Minibinder designs against a MarR family transcriptional regulator

The target was a MarR family transcriptional regulator.

Target sequence: MNIEQPNYLDVEVLKQFRIVFRSVRKHFQSVEQELGMSGAQLWALSEIDAQPGLTLSVLAKAMSLHQSTTSNLVEKLVSSGLVERKRSSQDARSVRLYPTQYGVDKLSLAPHPVKGLLPDALGRLPAPALARLHESLSALLDTMSQLELDAGESNPLSDH

Starting binder: SNEELIRQIMIKLLKIAVRILKRRKKNGDDDDDDELKEFVKDFYPSTPPGGDVEEIRKQFSDEELDFIDSLFQ

The two are predicted to dock like this:
Amino acid sequence: MNIEQPNYLDVEVLKQFRIVFRSVRKHFQSVEQELGMSGAQLWALSEIDAQPGLTLSVLAKAMSLHQSTTSNLVEKLVSSGLVERKRSSQDARSVRLYPTQYGVDKLSLAPHPVKGLLPDALGRLPAPALARLHESLSALLDTMSQLELDAGESNPLSDH
Amino acid sequence: SNEELIRQIMIKLLKIAVRILKRRKKNGDDDDDDELKEFVKDFYPSTPPGGDVEEIRKQFSDEELDFIDSLFQ
Repeated sequence: MNIEQPNYLDVEVLKQFRIVFRSVRKHFQSVEQELGMSGAQLWALSEIDAQPGLTLSVLAKAMSLHQSTTSNLVEKLVSSGLVERKRSSQDARSVRLYPTQYGVDKLSLAPHPVKGLLPDALGRLPAPALARLHESLSALLDTMSQLELDAGESNPLSDH
Repeated sequence: SNEELIRQIMIKLLKIAVRILKRRKKNGDDDDDDELKEFVKDFYPSTPPGGDVEEIRKQFSDEELDFIDSLFQ
């Protein structure tokens, strides 16, 4: 007889989630320590390198972040010598973003984040196990949404 | 396909983390969530792996996207 099973969430499942989150975090900490930049800075730099000359608004859209948040990331990249700003000769208000050679060199040292521990582990699961995990996560999200509706926490108008 | 299923699982994990953080912030105990906040900040850049970024991010509400943005400010 197991005397420690809760009715709603098993303590063991919560431990499993924390193990997964910690493992993902340790992976990205290792990348940040090696490169001396945050994951978000690395992402912004890679977008700029993929499309040299893009504007801040294009970058913000590509990252699905607000322009002010994206501007702060770019400022850190510029102050670190990884990115440079250039004004367009056709429109002096249009500032375009370019990687520096130092920025390109830093990118060449970076492992690809999408090929980290979690996507690799999921790709190695047997197909039936992967499908069951997907179903269980869907059920969990549905339950969380119902709890939010019952508490009134998902009402956008309550935030003004 | 397994690639799409993997992509959906990664999105669901991100949504779970975001919803937990939002609830804890509303309840006033988000100061203890540093590990989970860092997970979101690390994982959000990687969650549309090899896919259409705009299509994948349509699965998040504007409120969820605004919350994620606030973690990077």

The structures and outcomes described here are all computed predictions, and none was measured in an experiment.

Carrying K12L/P45G, the first candidate was predicted to bind about as well as the starting design, which remained the incumbent. In binder helix 1, Leu12 kept the lysine's packing on target His134, Leu137 and Ser138 but no longer reached Leu141. In helix 2, Gly45 only grazed target Trp43, against which the proline had rested.

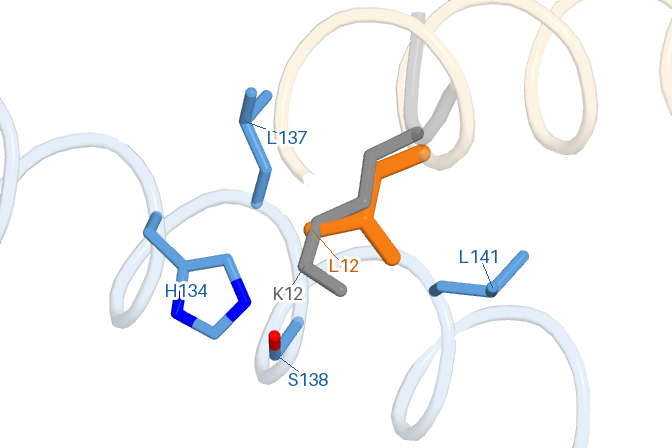
K12L beside target His134, Leu137, Ser138 and Leu141, with the old side chain in gray, the new one in orange and target residues in blue. Each close-up shows one of several predicted models, with close polar atoms joined by dashes; the discussion ignores those that don't recur across predictions.

The I20Q/E35K/Y44S/D69I mutant was expected to bind far less avidly than the incumbent. It could not be placed reliably on the target, so only the old contacts offer clues. Binder Glu35 had formed salt bridges with target Arg18 and Arg22, which would repel a lysine. Binder Tyr44 had packed on target Trp43, and binder Asp69, in helix 4, had hydrogen-bonded to target His66 and Thr69, which an isoleucine side chain cannot do.

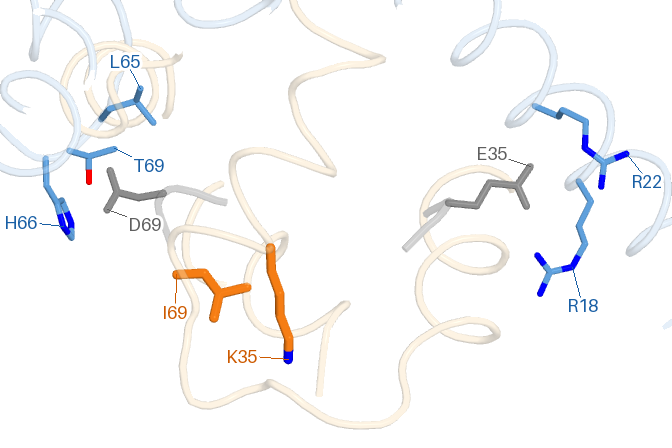
D69I and E35K laid onto the earlier pose, with target Arg18, Arg22, Leu65, His66 and Thr69.

Modeling suggested that, upon M10L/E35D/Y44W, the binder lost affinity. Leu10 packed on target Leu118 and Leu122 instead of Pro119, and the shorter Asp35 paired with target Arg22 but not Arg18. Binder Trp44 lay against target Trp43 and Ser64, keeping the tyrosine's hydrogen bond to the Met63 backbone but not that to Ser64. No single cause stood out.

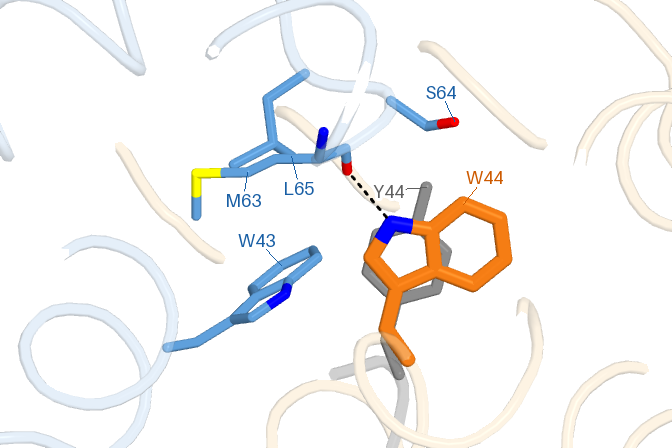
Y44W with target Trp43, Met63, Ser64 and Leu65.

The E35D/Y44W/P48M variant was predicted to bind about as well as the incumbent. Binder Trp44 sat as before, Asp35 made no steady contact, and Met48 reached target Trp43, which the proline had not. Either that added packing or the retention of binder Met10 could explain why this candidate fared better than the previous one. It was not carried forward.

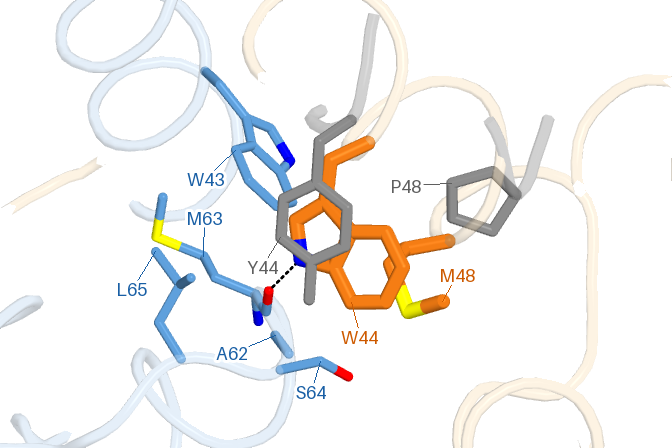
Y44W and P48M with target Trp43 and Ala62 through Leu65.

Our model estimated that N2L/I16V/D42G/D66I greatly diminished binding. No trustworthy pose emerged. Binder Ile16 had packed on target Leu141 and Met144, Asp42 had paired with target Arg25, and Asp66 had hydrogen-bonded to target His66. A smaller side chain, a helix-weakening glycine and a lost polar partner were all plausible liabilities.

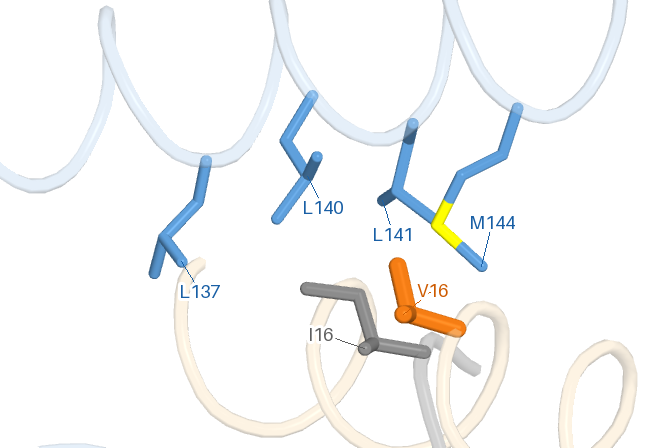
I16V laid onto the earlier pose, with target Leu137, Leu140, Leu141 and Met144.

The N2W/I20Y/R57S/D69V variant looked, in the prediction, like a much worse binder than the incumbent. Its placement was also uncertain. Binder Asn2 had rested on target Leu130, while binder Ile20 and Arg57 had hardly met the target. Valine could not supply the side-chain hydrogen bonds of binder Asp69, although the new aromatic bulk may also have mattered.

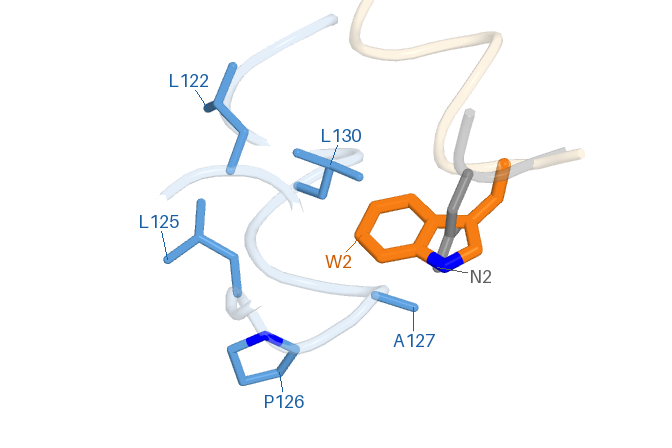
N2W laid onto the earlier pose, with target Leu122, Leu125, Pro126, Ala127 and Leu130.

Carrying N2R/K12L/D34E/P49M, the binder was predicted to be stronger and became the new incumbent. Arg2 kept the packing on target Leu130 and added hydrogen bonds to the backbone of Gly123 and Leu125, as suits a long side chain rich in donors. Binder Leu12 packed as in the first candidate, and Glu34 and Met49 made no steady contact. Arg2 was thus the likeliest contributor, though it was not tested alone.

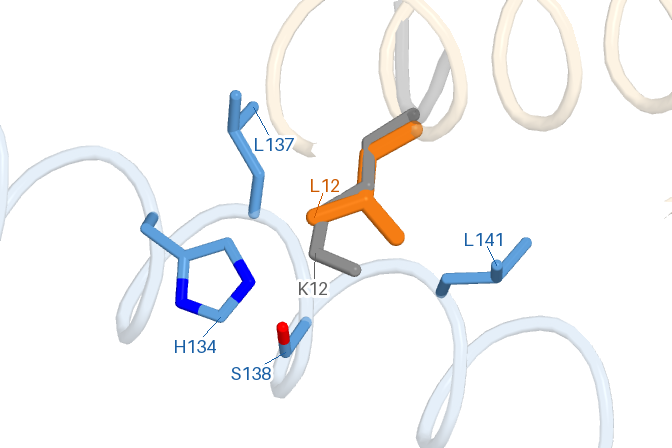
K12L with target His134, Leu137, Ser138 and Leu141.

The R2N/D69Q mutant was expected to bind far less avidly than the incumbent. Restoring binder Asn2 removed the new backbone hydrogen bonds. Gln69 kept a bond to the backbone of target His66 but lost the aspartate's bonds to the His66 side chain and Thr69, and binder Asp66 and Gln73 lost their contacts too. This site seemed to need the short, charged aspartate rather than just any polar residue.

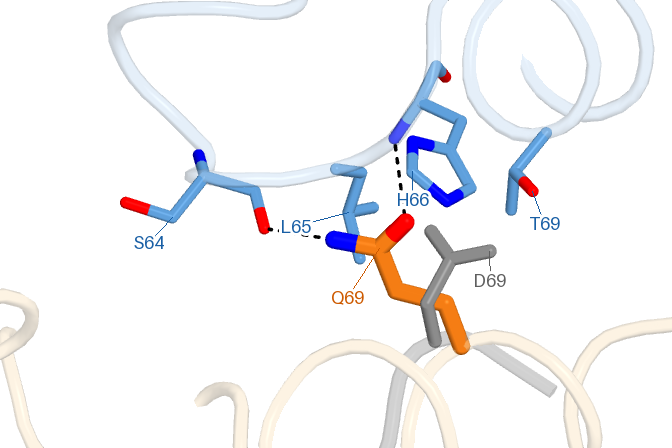
D69Q with target Ser64, Leu65, His66 and Thr69.

Modeling suggested that, upon L36I/E38R/F39Y/R57Y, the binder lost affinity. Ile36 gave up the leucine's packing on target Phe21, Arg38 replaced a salt bridge to target Arg25 with a like charge, and Tyr39 traded target Val24 for Arg25. Binder Tyr57 gained hydrogen bonds to the backbone of target Ala62 and Met63, but the helix 2 losses apparently weighed more.

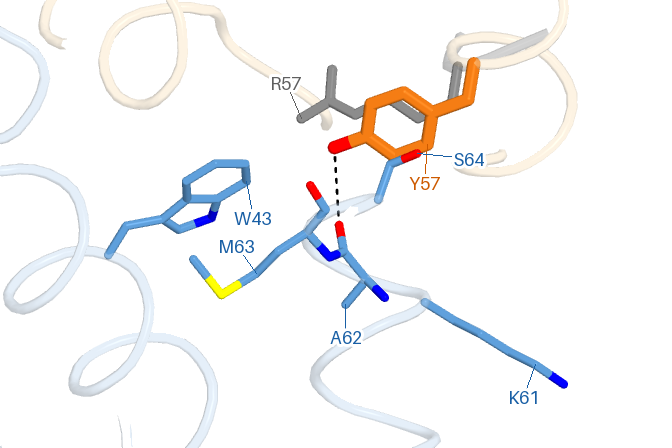
R57Y with target Trp43 and Lys61 through Ser64.

The D29E/D42P/P45G variant was predicted to bind less avidly than the incumbent. Binder Pro42 still touched target Phe28, but the salt bridges from binder positions 38 and 42 to target Arg25 both disappeared. Gly45 exchanged packing on target Trp43 for a hydrogen bond from its own backbone, and Glu29 stayed clear of the target. Besides removing a charge, the new proline may have strained helix 2.

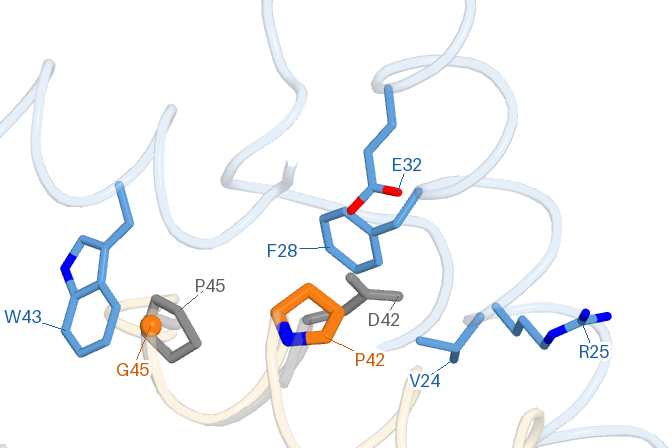
D42P and P45G with target Val24, Arg25, Phe28, Glu32 and Trp43.

Our model estimated that R2I/R23K/E35Y greatly diminished binding. The pose was unreliable. Isoleucine could not reproduce the hydrogen bonds of binder Arg2, nor tyrosine the salt bridge from binder Glu35 to target Arg22. Lys23 at least kept the charge that had paired with target Glu153.

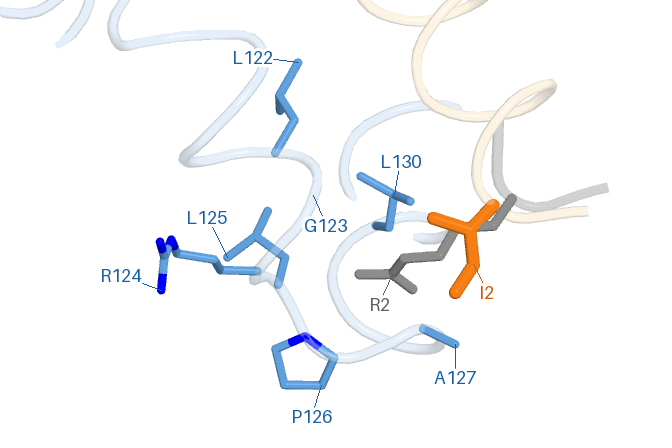
R2I laid onto the earlier pose, with target Leu122 through Ala127 and Leu130.

The R2W/F43Y/Y44N variant looked, in the prediction, like a far worse binder than the incumbent. The binder shifted on the target. Its Trp2 only brushed target Leu122, its Tyr43 lay by target Phe21 and Arg22 rather than Leu118 and Pro119, and its Asn44 lost target Trp43. Disturbing separate anchors together may have let it slide.

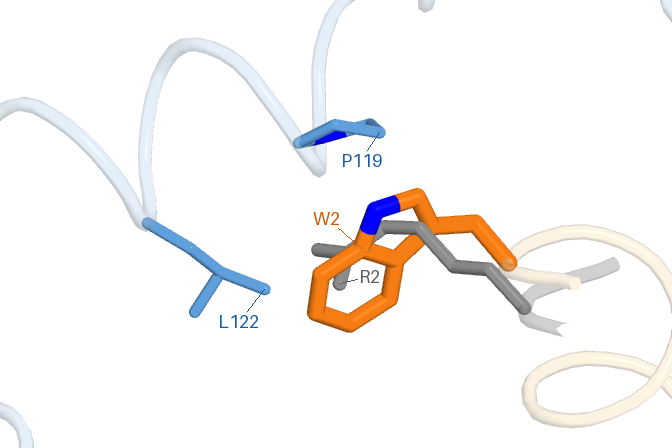
R2W, with the old binder laid onto the new pose, beside target Pro119 and Leu122.

Carrying R2M/L12T/L13F/R19E, the binder was predicted to be weaker than the incumbent. Met2 packed on target Ala127 and Leu130 without the arginine's hydrogen bonds. Thr12 left target His134 and Ser138 for Leu141, while Phe13 added packing on target Phe17 and Leu118. Binder Arg19 had bonded to target Ser145 and paired with Glu148, so the glutamate replacing it probably turned attraction into repulsion.

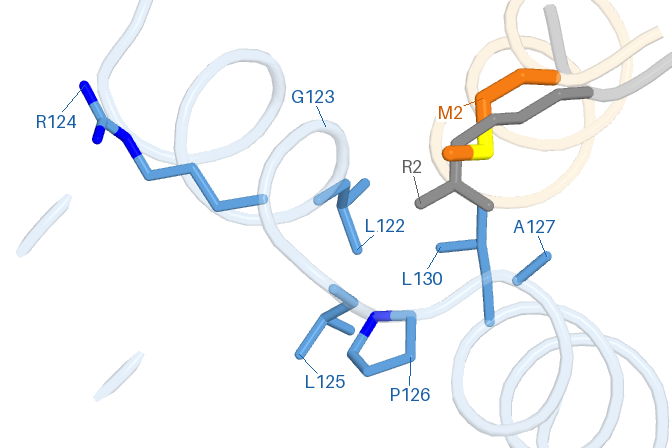
R2M with target Leu122 through Ala127 and Leu130.

The E35M/F39Y/F72L mutant was expected to bind less avidly than the incumbent. Met35 packed on target Phe21 and Arg22 but could form no salt bridge, and Tyr39 kept the phenylalanine's contacts. In binder helix 4, Leu72 held target Leu65 but lost Ala40 and Trp43, suggesting that it was too small to span that patch.

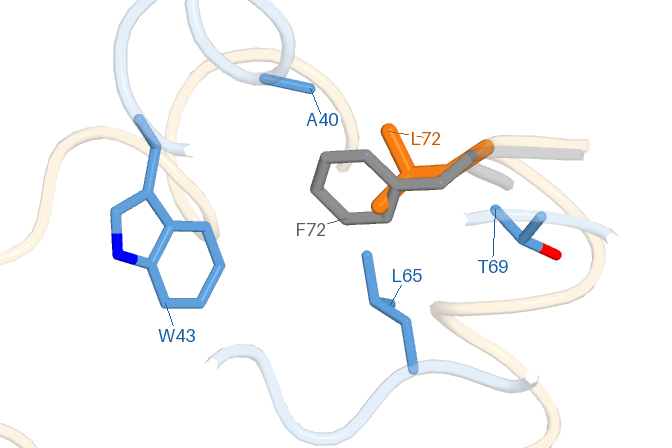
F72L with target Ala40, Trp43, Leu65 and Thr69.

Modeling suggested that, upon L13H/K15Y, the binder lost much of its affinity. His13 still touched target Leu137 and Tyr15 still touched target Leu141, so the contacts explained little. A polar histidine may have been poorly suited to this hydrophobic surface, and nearby binder Ile16 did lose target Leu140.

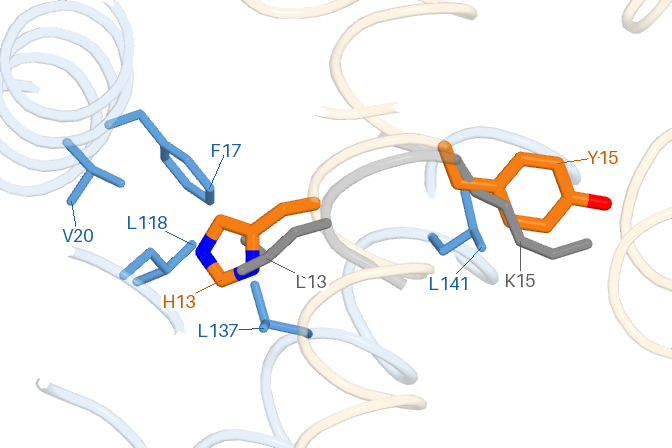
L13H and K15Y with target Phe17, Val20, Leu118, Leu137 and Leu141.

The F43V/Y44W variant was predicted to bind more avidly than the incumbent and replaced it. Binder Val43 kept target Leu118 but released Pro119, while binder Trp44 packed on target Trp43 and Ser64 and bonded to the Met63 backbone. Binder Phe39 now reached target Leu118, and binder Asp42 reached target Val24. Earlier candidates with Y44W had shown no gain, so the smaller valine may have helped helix 2 settle closer.

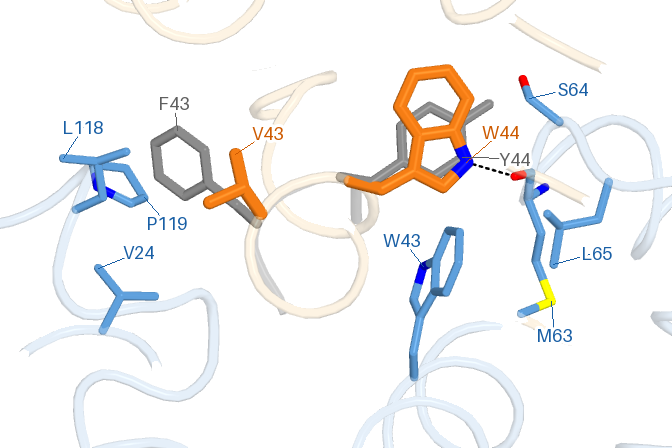
Y44W and F43V with target Val24, Trp43, Met63 through Leu65, Leu118 and Pro119.

Our model estimated that E35D/P48M/V53P boosted binding, making this candidate the incumbent. Asp35 paired with target Arg25 as well as Arg22, and Met48 packed on target Trp43 and Ser64. In helix 3, Pro53 rested on target Ala62, which the valine had only skimmed, and binder Met49 now reached target Val114. E35D and P48M had brought no gain alongside Y44W earlier, so the benefit may have come from Pro53 or depended on the mutations accepted since.

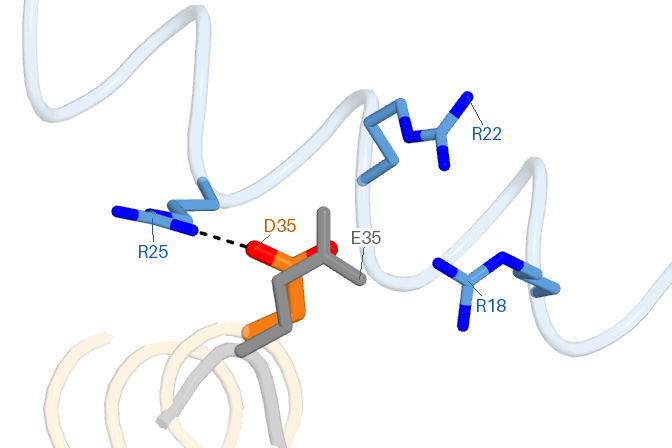
E35D with target Arg18, Arg22 and Arg25.

The E38R/D69S/F72Q variant looked, in the prediction, like a worse binder than the incumbent. Binder Arg38 turned a like-charge encounter with target Glu32 into a salt bridge. However, Ser69 reproduced only part of the aspartate's hydrogen bonding to target His66 and Thr69, and Gln72 lost target Ala40 and Trp43. The loosening of helix 4 probably dominated.

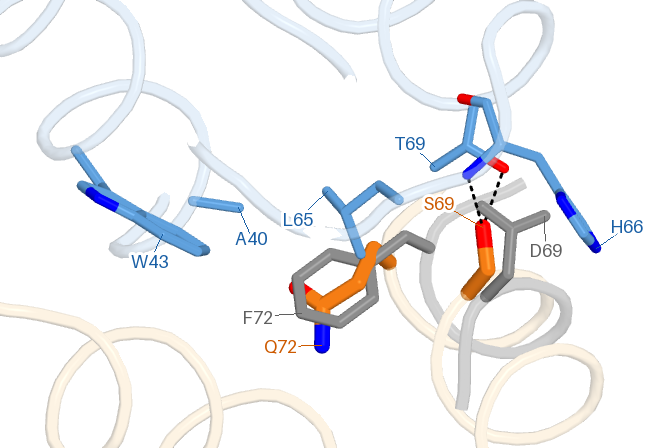
D69S and F72Q with target Ala40, Trp43, Leu65, His66 and Thr69.

Carrying M10Q/R57K/S61T, the binder was predicted to be about as strong as the incumbent, which stayed. Gln10 gave up firm packing on target Pro119, and Lys57 touched target Ser64 without the arginine's hydrogen bonds to that residue and the Lys61 backbone. Thr61, like the serine, hardly met the target. The lost contacts seemed dispensable.

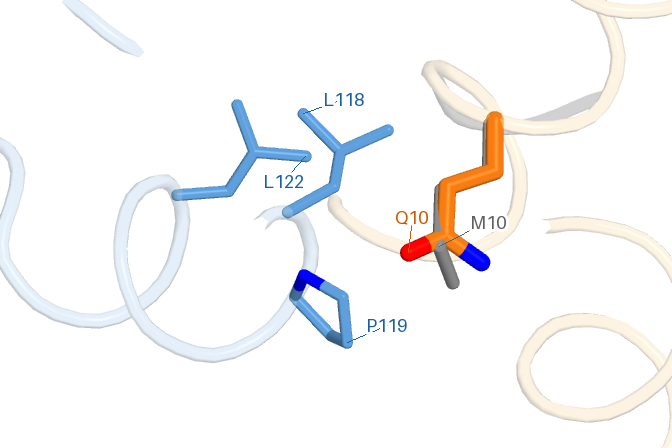
M10Q with target Leu118, Pro119 and Leu122.

The best design overall carried N2R/K12L/D34E/E35D/F43V/Y44W/P48M/P49M/V53P. It was predicted to bind far better than the starting design, and its interface was modeled with confidence.

Final binder: SREELIRQIMILLLKIAVRILKRRKKNGDDDDDEDLKEFVKDVWPSTMMGGDPEEIRKQFSDEELDFIDSLFQ

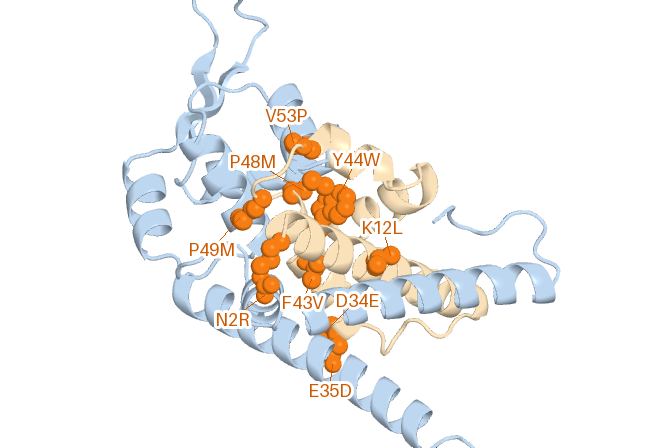
The final complex, with the target in pale blue, the binder in pale orange and the side chains that differ from the start as orange spheres.

Along binder helix 1, the predictions favored hydrophobic side chains at positions 5, 6, 9, 12, 13 and 16, facing the target surface from Leu122 to Met144. Arginines flanked this stripe, with binder Arg2 bonding to the backbone of target Gly123 and Leu125, and binder Arg19 to target Ser145 and Glu148. In helix 2, they favored an acid at position 35 for target Arg22 and Arg25, Leu36 and Phe39 against target Phe21, and a compact Val43 against target Leu118. Target Trp43 was best served by large nonpolar side chains, namely binder Trp44, Met48 and Phe72, with binder Pro53 nearby on target Ala62. In helix 4, the preferred partner for target His66 and Thr69 was binder Asp69.

The predictions argued against replacing binder Arg2, Asp69 or Phe72, reversing the charge at 19, or removing the acid at 35 or 38. They also disfavored histidine at 13, glycine or proline at 42, and small polar residues at 44. Because every candidate combined mutations, these preferences are inferences, and the firmest are those that recurred, at binder positions 2, 35 and 69.